The starting design is an 83-residue helical minibinder that sits against PRELI domain-containing protein 1, mitochondrial-like, from Lingula unguis. The target sequence may cover just one domain of that protein.

Target: MKYTSLTATFPYAWEDFIKAFWKMFPNPYNPQVVVEDVLERNIQDGKLYTKRILVKSFANFPKWVETLLRGATRTCVIEESIVDVENRTFVTYVRNITQTAVVVEERCTYKSSTTSNSETECDRQAWATSGLWGVAAALETVAMREFVKDTELTNKGLLLTLQTLHGRT

Starting design: MSIKAKLKILAEKGLLKKVFEKKDELGENFAEFFRELELAYKSGFSEEEFEEFVDDLIEAYKEDFEEFLKEFEEVYNEVIAEQ

Here is the predicted structure of the unmutated complex.
């Protein structure tokens, strides 16, 4: 199992951030997201529960990984999330449901900055786990490396969407 | 000689199993490294695939890399000398 923890801060209020989060796809930084679709959404006790699917294409895996994946070029991930307006927290949990030779799990928390109501803080944790005997350590490392790259692009896409919607530089 | 070049020599000469057999000298963490390397070499990867796999496997163990290099160098010299 491989683990990482990443933090980011966005110079936008939490409510503005949440609006951008739902509108970010498609954008120029995230061409790999080829499908985004909300499967379930409901409001219960002042919280918004959302389940969505993302289909992501990938093309830059090492050759040994491409061989292991039998030439597959797409993965499906499920995102489950809770928007809690009262506490101003947004929690997401994401996992791939295809290409499960390695499973990457992600938990994010988005909340107002403790130092400024005009900023949103992101705490992102991720785990890469493979049960494939003989290649697990290398495969988890590749998966985590690609996760970090994808996170950087996702943050750029979020920032672009925020700037487009709210006009800040 | 780089560690990657030494690993390739061991794989080409069929000596990865001999390195695994010296696991008491390498510690348990790196015994697994060489077992994975041997299985990958035998799996039928092309030369390019194997080289990329070795790069990713080395990355997987990089946190203990200096200690690994010292132990590996000693075991490598022993295995080669026995040929």
């Amino acid at each position: 199992m491989k683990y990482t923890s990443l933090t980011a801060t966005f110079p936008y209020a939490w409510e503005d951030f949440i609006k951008a989060f739902w509108k970010m796809f498609p954008n120029p930084y995230n061409p790999q997201v080829v499908v985004e679709d909300v499967l379930e959404r409901n409001i219960q006790d002042g919280k918004l529960y959302t389940k969505r699917i993302l289909v992501k294409s990938f093309a830059n895996f090492p050759k040994w990984v491409e061989t292991l994946l039998r030439g597959a070029t797409r993965t499906c991930v499920i995102e489950e999330s809770i928007v809690d307006v009262e506490n101003r927290t947004f929690v997401t949990y994401v996992r791939n449901i295809t290409q499960t030779a390695v499973v990457v799990e992600e938990r994010c928390t988005y909340k107002s900055s403790t130092t400024s109501n005009s900023e949103t803080e992101c705490d992102r944790q991720a785990w890469a786990t493979s049960g494939l005997w003989g290649v697990a350590a290398a495969l988890e490392t590749v998966a985590m490396r690609e996760f970090v790259k994808d996170t950087e692009l996702t943050n750029k896409g979020l920032l672009l969407t925020l700037q487009t919607l709210h006009g800040r530089t | 000689m780089s560690i990657k070049a030494k690993l390739k020599i061991l794989a080409e000469k069929g000596l990865l199993k001999k390195v695994f057999e010296k696991k008491d000298e390498l510690g348990e963490n790196f015994a697994e490294f060489f077992r994975e390397l041997e299985l990958a070499y035998k799996s039928g990867f092309s030369e390019e695939e194997f080289e990329e796999f070795v790069d990713d496997l080395i990355e997987a163990y990089k946190e203990d890399f200096e200690e690994f290099l010292k132990e590996f160098e000693e075991v490598y010299n022993e295995v080669i000398a026995e040929q």

The binder's third helix meets a target loop, with R35 against W133, and E36 and L39 against G134. Its fourth helix spans the target's P62–T67 and A137–R145 stretches. Midway along, binder F53 nestles against target W64, V135 and A138, while binder D56 hydrogen-bonds to W64 and forms a salt bridge with R145. Every structure and effect described here is computed, and none is measured.

Next to the starting design, the E48Q variant is predicted to bind worse. On the fourth helix, E48 lies against target K63. Glutamine keeps its size but drops the negative charge, so a lost attraction to the lysine could matter here, although the variant has no reliable pose to check.

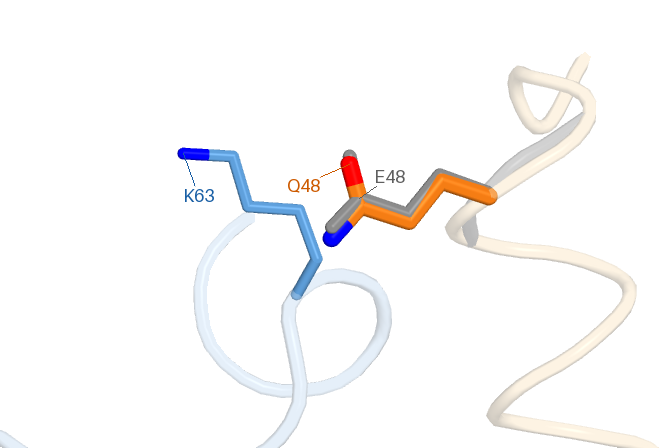
E48Q beside target K63, with the old side chain in gray, the new one in orange and target residues in blue. Each close-up shows one of several predicted models, with close polar atoms joined by dashes; the discussion ignores those that don't recur across predictions.

If I had to sum up the prediction for F53V, it would be "much worse." Valine is probably too short to reach across target W64, V135 and A138 as the phenyl ring does, and its branched shape is less comfortable in a helix. The model cannot place this variant with confidence.

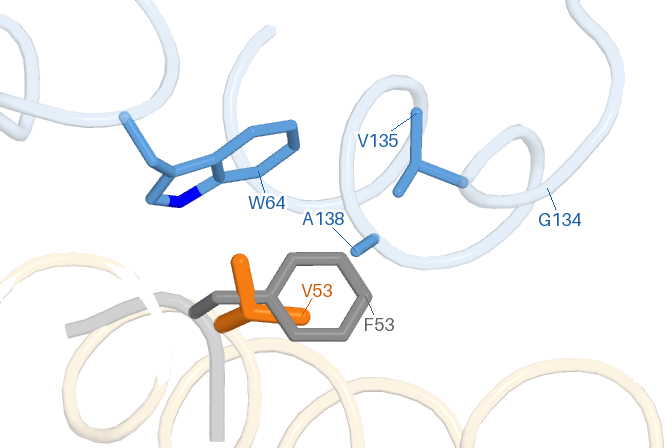
F53V with target W64, G134, V135 and A138.

F53N is likely a setback. Asparagine offers a small polar amide to the same nonpolar patch, and the pose is again uncertain. It costs less than valine, so greasiness alone does not explain this position; the ring's size and shape probably count. The starting design remains the current lead.

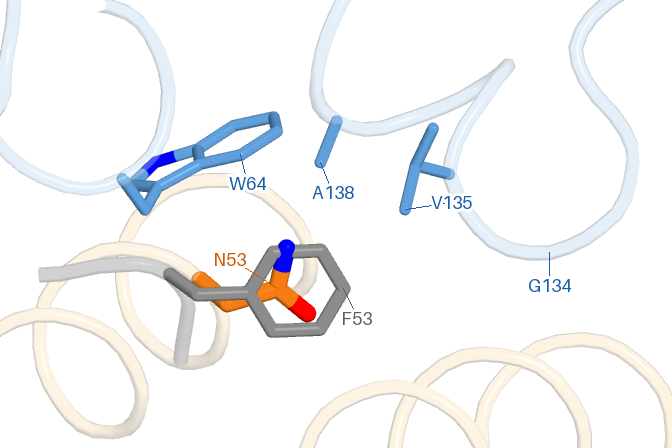
F53N, laid onto the earlier design's pose, with target W64, G134, V135 and A138.

I'd call L39Y a predicted winner for binding the target. Leucine on the third helix touches only target G134, whereas tyrosine spreads over W133, G134 and V135. Glycine has no side chain, which plausibly leaves room for a flat ring to lie along the loop. Binder E36 also gains contact with V135 and a hydrogen bond to the backbone of A138. L39Y is carried forward.

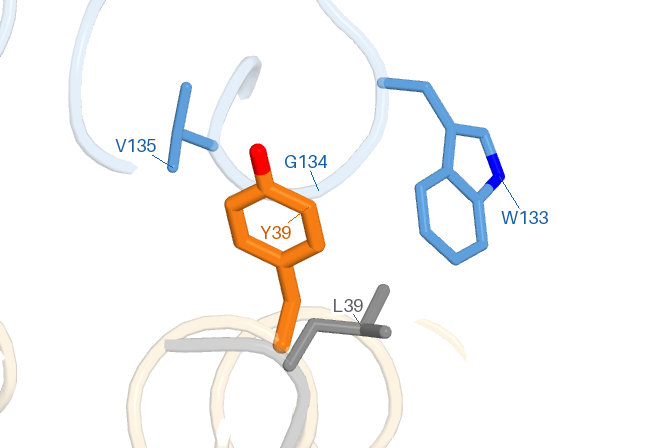
L39Y with target W133, G134 and V135.

If E32L is tested, it should come out about level with the current lead. E32, on the third helix, only grazes target A137, and leucine finds no lasting contact. There seems little to gain or lose at this fringe, and E32 stays.

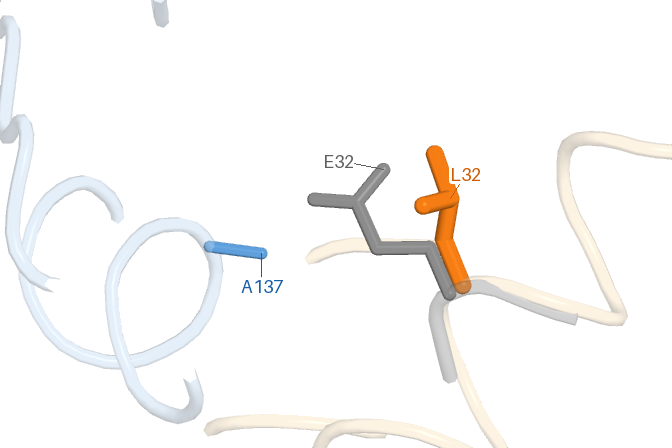
E32L with target A137.

Versus the current lead, the pair E36M and E59S is predicted to bind far worse. Binder E36 now lies against target G134, V135 and A137 and hydrogen-bonds to the backbone of A136, A137 and A138. A carboxylate suits the exposed backbone NH groups where a helix begins, and methionine cannot imitate it. On the fourth helix, serine shortens the side chain that rests on target T141. No dependable pose emerges, and the blame cannot be divided between the mutations.

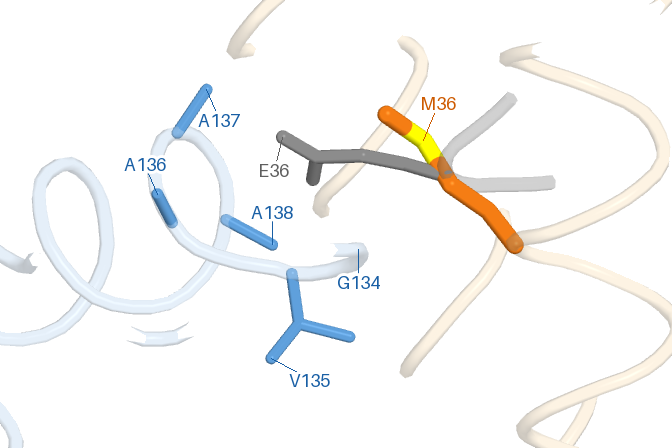
E36M with target G134, V135, A136, A137 and A138.

Next to the current lead, the N29P variant is expected to bind far better. Neither residue at this third-helix position keeps a contact with the target, and binder Y61 even loses its contact with target A137, so the contacts do not explain the gain. Proline restricts the backbone and may help hold the helix in a useful shape. N29P joins L39Y in the current lead.

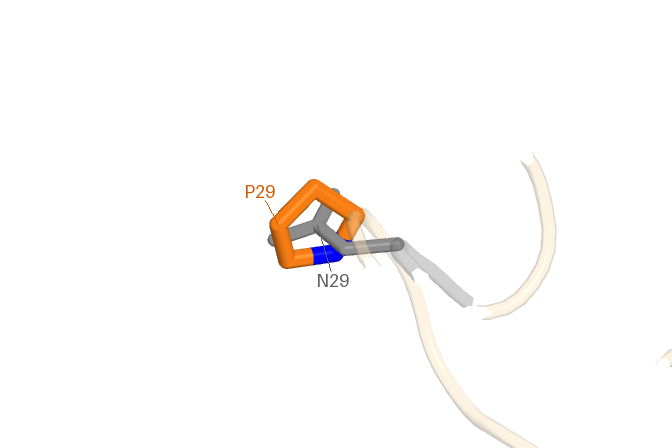
N29P, with no target residue close enough to be drawn.

In a word, the forecast for F53V on this new background is "worse." This time there is a pose to inspect: valine keeps target W64 but lets go of V135 and A138. Elsewhere, binder F45 picks up T67, E52 hydrogen-bonds to the backbone of W64, and L57 settles against A138. These additions apparently cannot replace a ring that bridges the patch, so F53 stays.

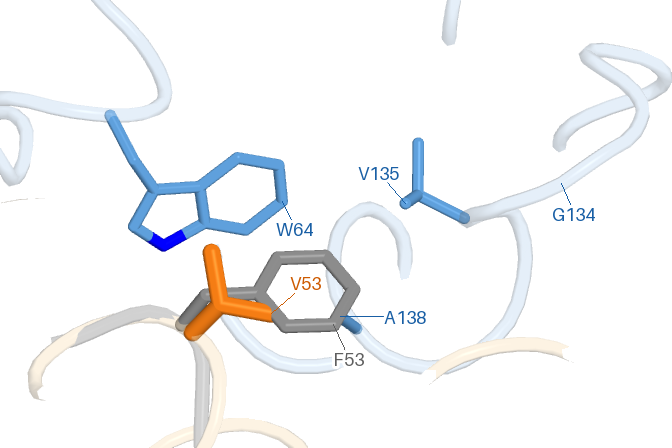
F53V with target W64, G134, V135 and A138.

L57F with A60H is likely a large setback. Both sit on the fourth helix, where L57 just brushes target A137 and A138, while A60 rests against A137 and hydrogen-bonds through its backbone to target K2. Adding two rings may crowd this close approach, but without a trustworthy pose or separate variants, neither can be singled out.

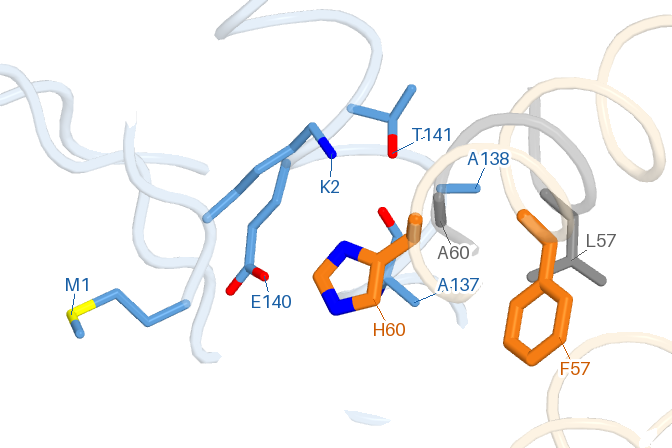
L57F and A60H with target M1, K2, A137, A138, E140 and T141.

I'd call F45M with E48Q a winner for predicted binding. F45, in the loop before the fourth helix, leans on target W64, and methionine gives up that contact. Meanwhile Q48 settles against target K63, which E48 barely reaches in the current lead. A more flexible residue at 45 might let this end of the helix seat better. However, E48Q alone hurt the starting design and F45M is not tried alone, so the credit belongs to the pair on this background. Both are carried forward.

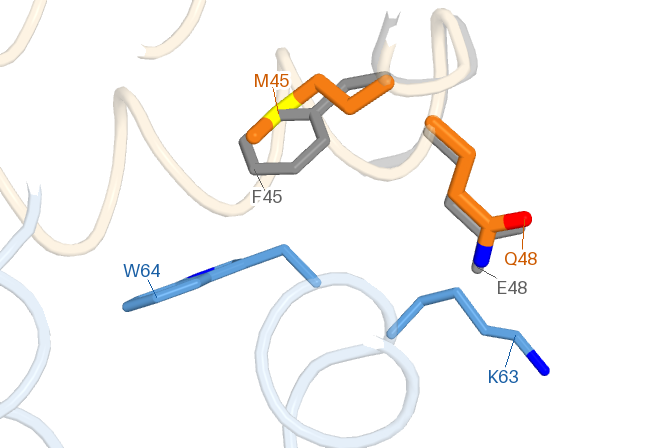
F45M and E48Q with target K63 and W64.

If E59I with A60Y is tested, it should fall behind the current lead. Binder E59 by now forms a salt bridge with target R145 as well as touching T141, and isoleucine keeps only the latter. Y60 trades alanine's backbone hydrogen bond to target K2 for a bond to the backbone of M1, and lies against K2, A137 and E140. Binder D56 gains contact with A138 and a backbone hydrogen bond to T141, and Y61 regains A137. The added contacts seem not to repay the lost charge pair.

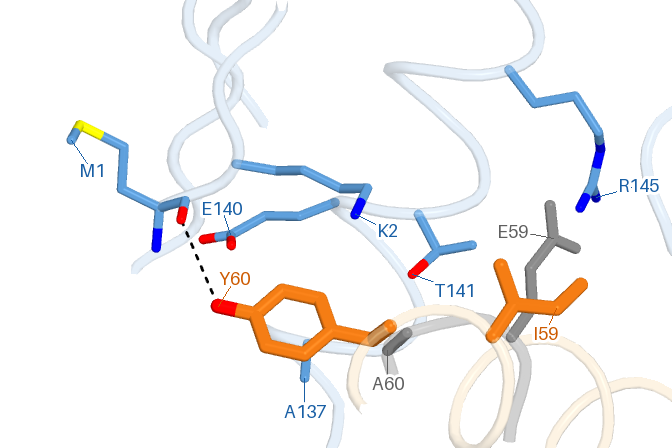
E59I and A60Y with target M1, K2, A137, E140, T141 and R145.

Versus the current lead, E36Y binds far worse in the model. Tyrosine touches target W133 and G134 but loses glutamate's hydrogen bonds to the A136–A138 backbone, along with its contacts to V135 and A137. Binder Y39 also slips off V135. The ring that helps at 39 appears ill suited to 36, where the target presents backbone groups that favor a compact, charged acceptor.

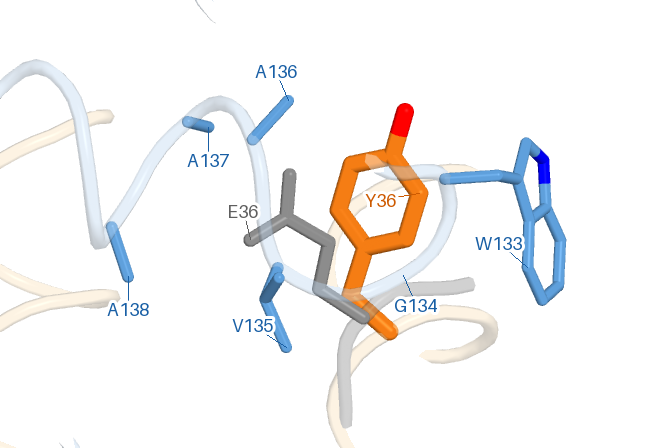
E36Y with target W133, G134, V135, A136, A137 and A138.

Next to the current lead, the variant with E59I alone is predicted to bind far worse. Isoleucine still touches target T141, and binder D56 gains a backbone hydrogen bond to that residue, but the salt bridge from 59 to R145 is gone. That points to the acid as the valuable feature. Since E59I fares less badly alongside A60Y, the tyrosine may have cushioned the loss.

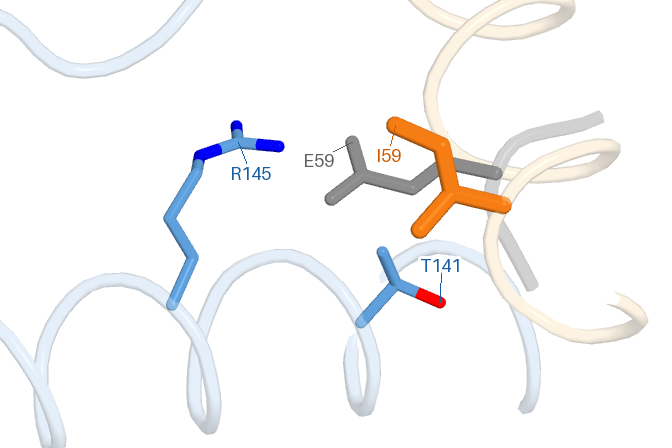
E59I with target T141 and R145.

If I had to sum up E36L with Y39L, the prediction would be "much worse." Leucine at 36 cannot hydrogen-bond through its side chain to the target backbone, and leucine at 39 removes the ring lying over target G134 and V135. The pose is unresolved and the shares of blame unknown, though both mutations go against what earlier variants favor.

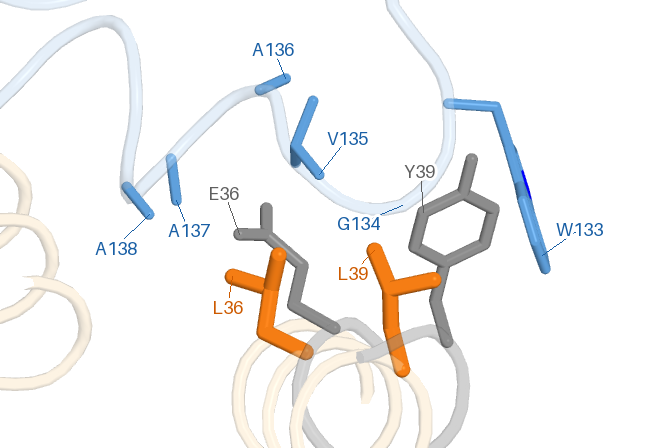
E36L and Y39L, laid onto the earlier design's pose, with target W133, G134, V135, A136, A137 and A138.

A60I is likely a major setback. Alanine fits against target A137 with its backbone bonded to K2, whereas the isoleucine variant cannot be placed reliably. Size alone is an incomplete explanation, because tyrosine finds room here when paired with E59I. Isoleucine branches right beside the backbone, which may be the difficulty at such close quarters.

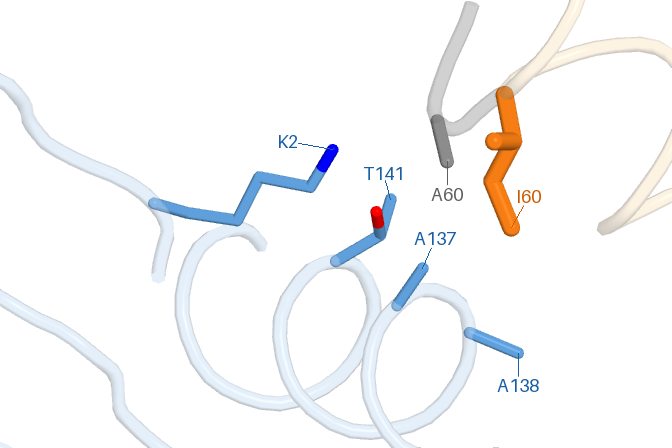
A60I with target K2, A137, A138 and T141.

I'd call D56A with A60I a heavy loser for predicted binding. Alanine at 56 cannot supply aspartate's hydrogen bond to target W64 or its salt bridge with R145, and has less to offer V142. The model settles on no convincing pose. Because A60I is very damaging by itself, this variant does not reveal what D56A costs.

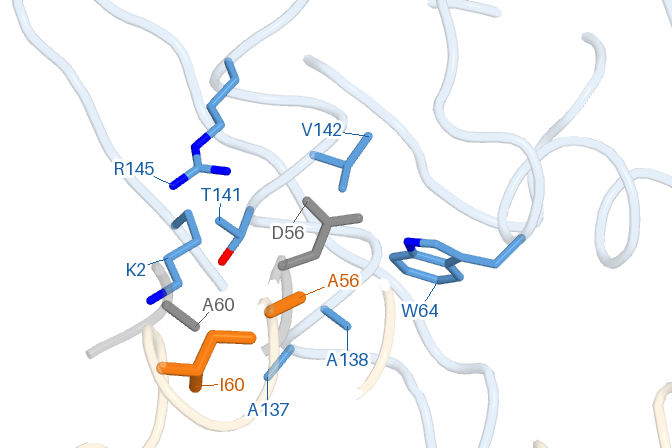
D56A and A60I with target K2, W64, A137, A138, T141, V142 and R145.

The best design overall carries N29P, L39Y, F45M and E48Q. It is predicted to bind far better than the starting design, and its interface is modelled with confidence.

Final design: MSIKAKLKILAEKGLLKKVFEKKDELGEPFAEFFRELEYAYKSGMSEQEFEEFVDDLIEAYKEDFEEFLKEFEEVYNEVIAEQ

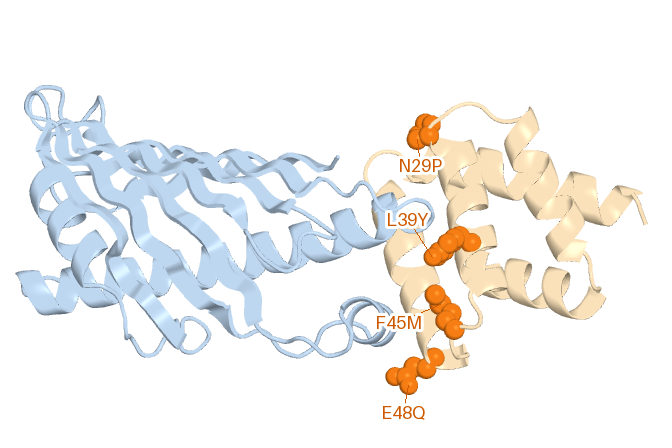
The whole final complex, with the target in pale blue, the binder in pale orange and the side chains that differ from the start as orange spheres.

For this target, the predictions favor a binder with aromatic rings at two sites: Y39 over the target's G134–V135 loop, and F53 across W64, V135 and A138. They also favor well-placed acids, with E36 facing the A136–A138 backbone and E59 paired with R145. Binder D56 links target W64 and R145, while E49 hydrogen-bonds to T67 and E52 to the K63 backbone, although none of these three is changed on its own. Alanine is the best-supported choice at 60, proline is favored at 29 despite making no steady contact, and M45 and Q48 are supported only as a pair.

The predictions argue against shrinking F53, swapping E36 or E59 for a hydrophobic or aromatic side chain of the kinds tried, and putting isoleucine at 60. Extra contact area helps in the model where a ring lies along the target loop, but it does not appear to make up for a lost salt bridge or lost hydrogen bonds to the target backbone.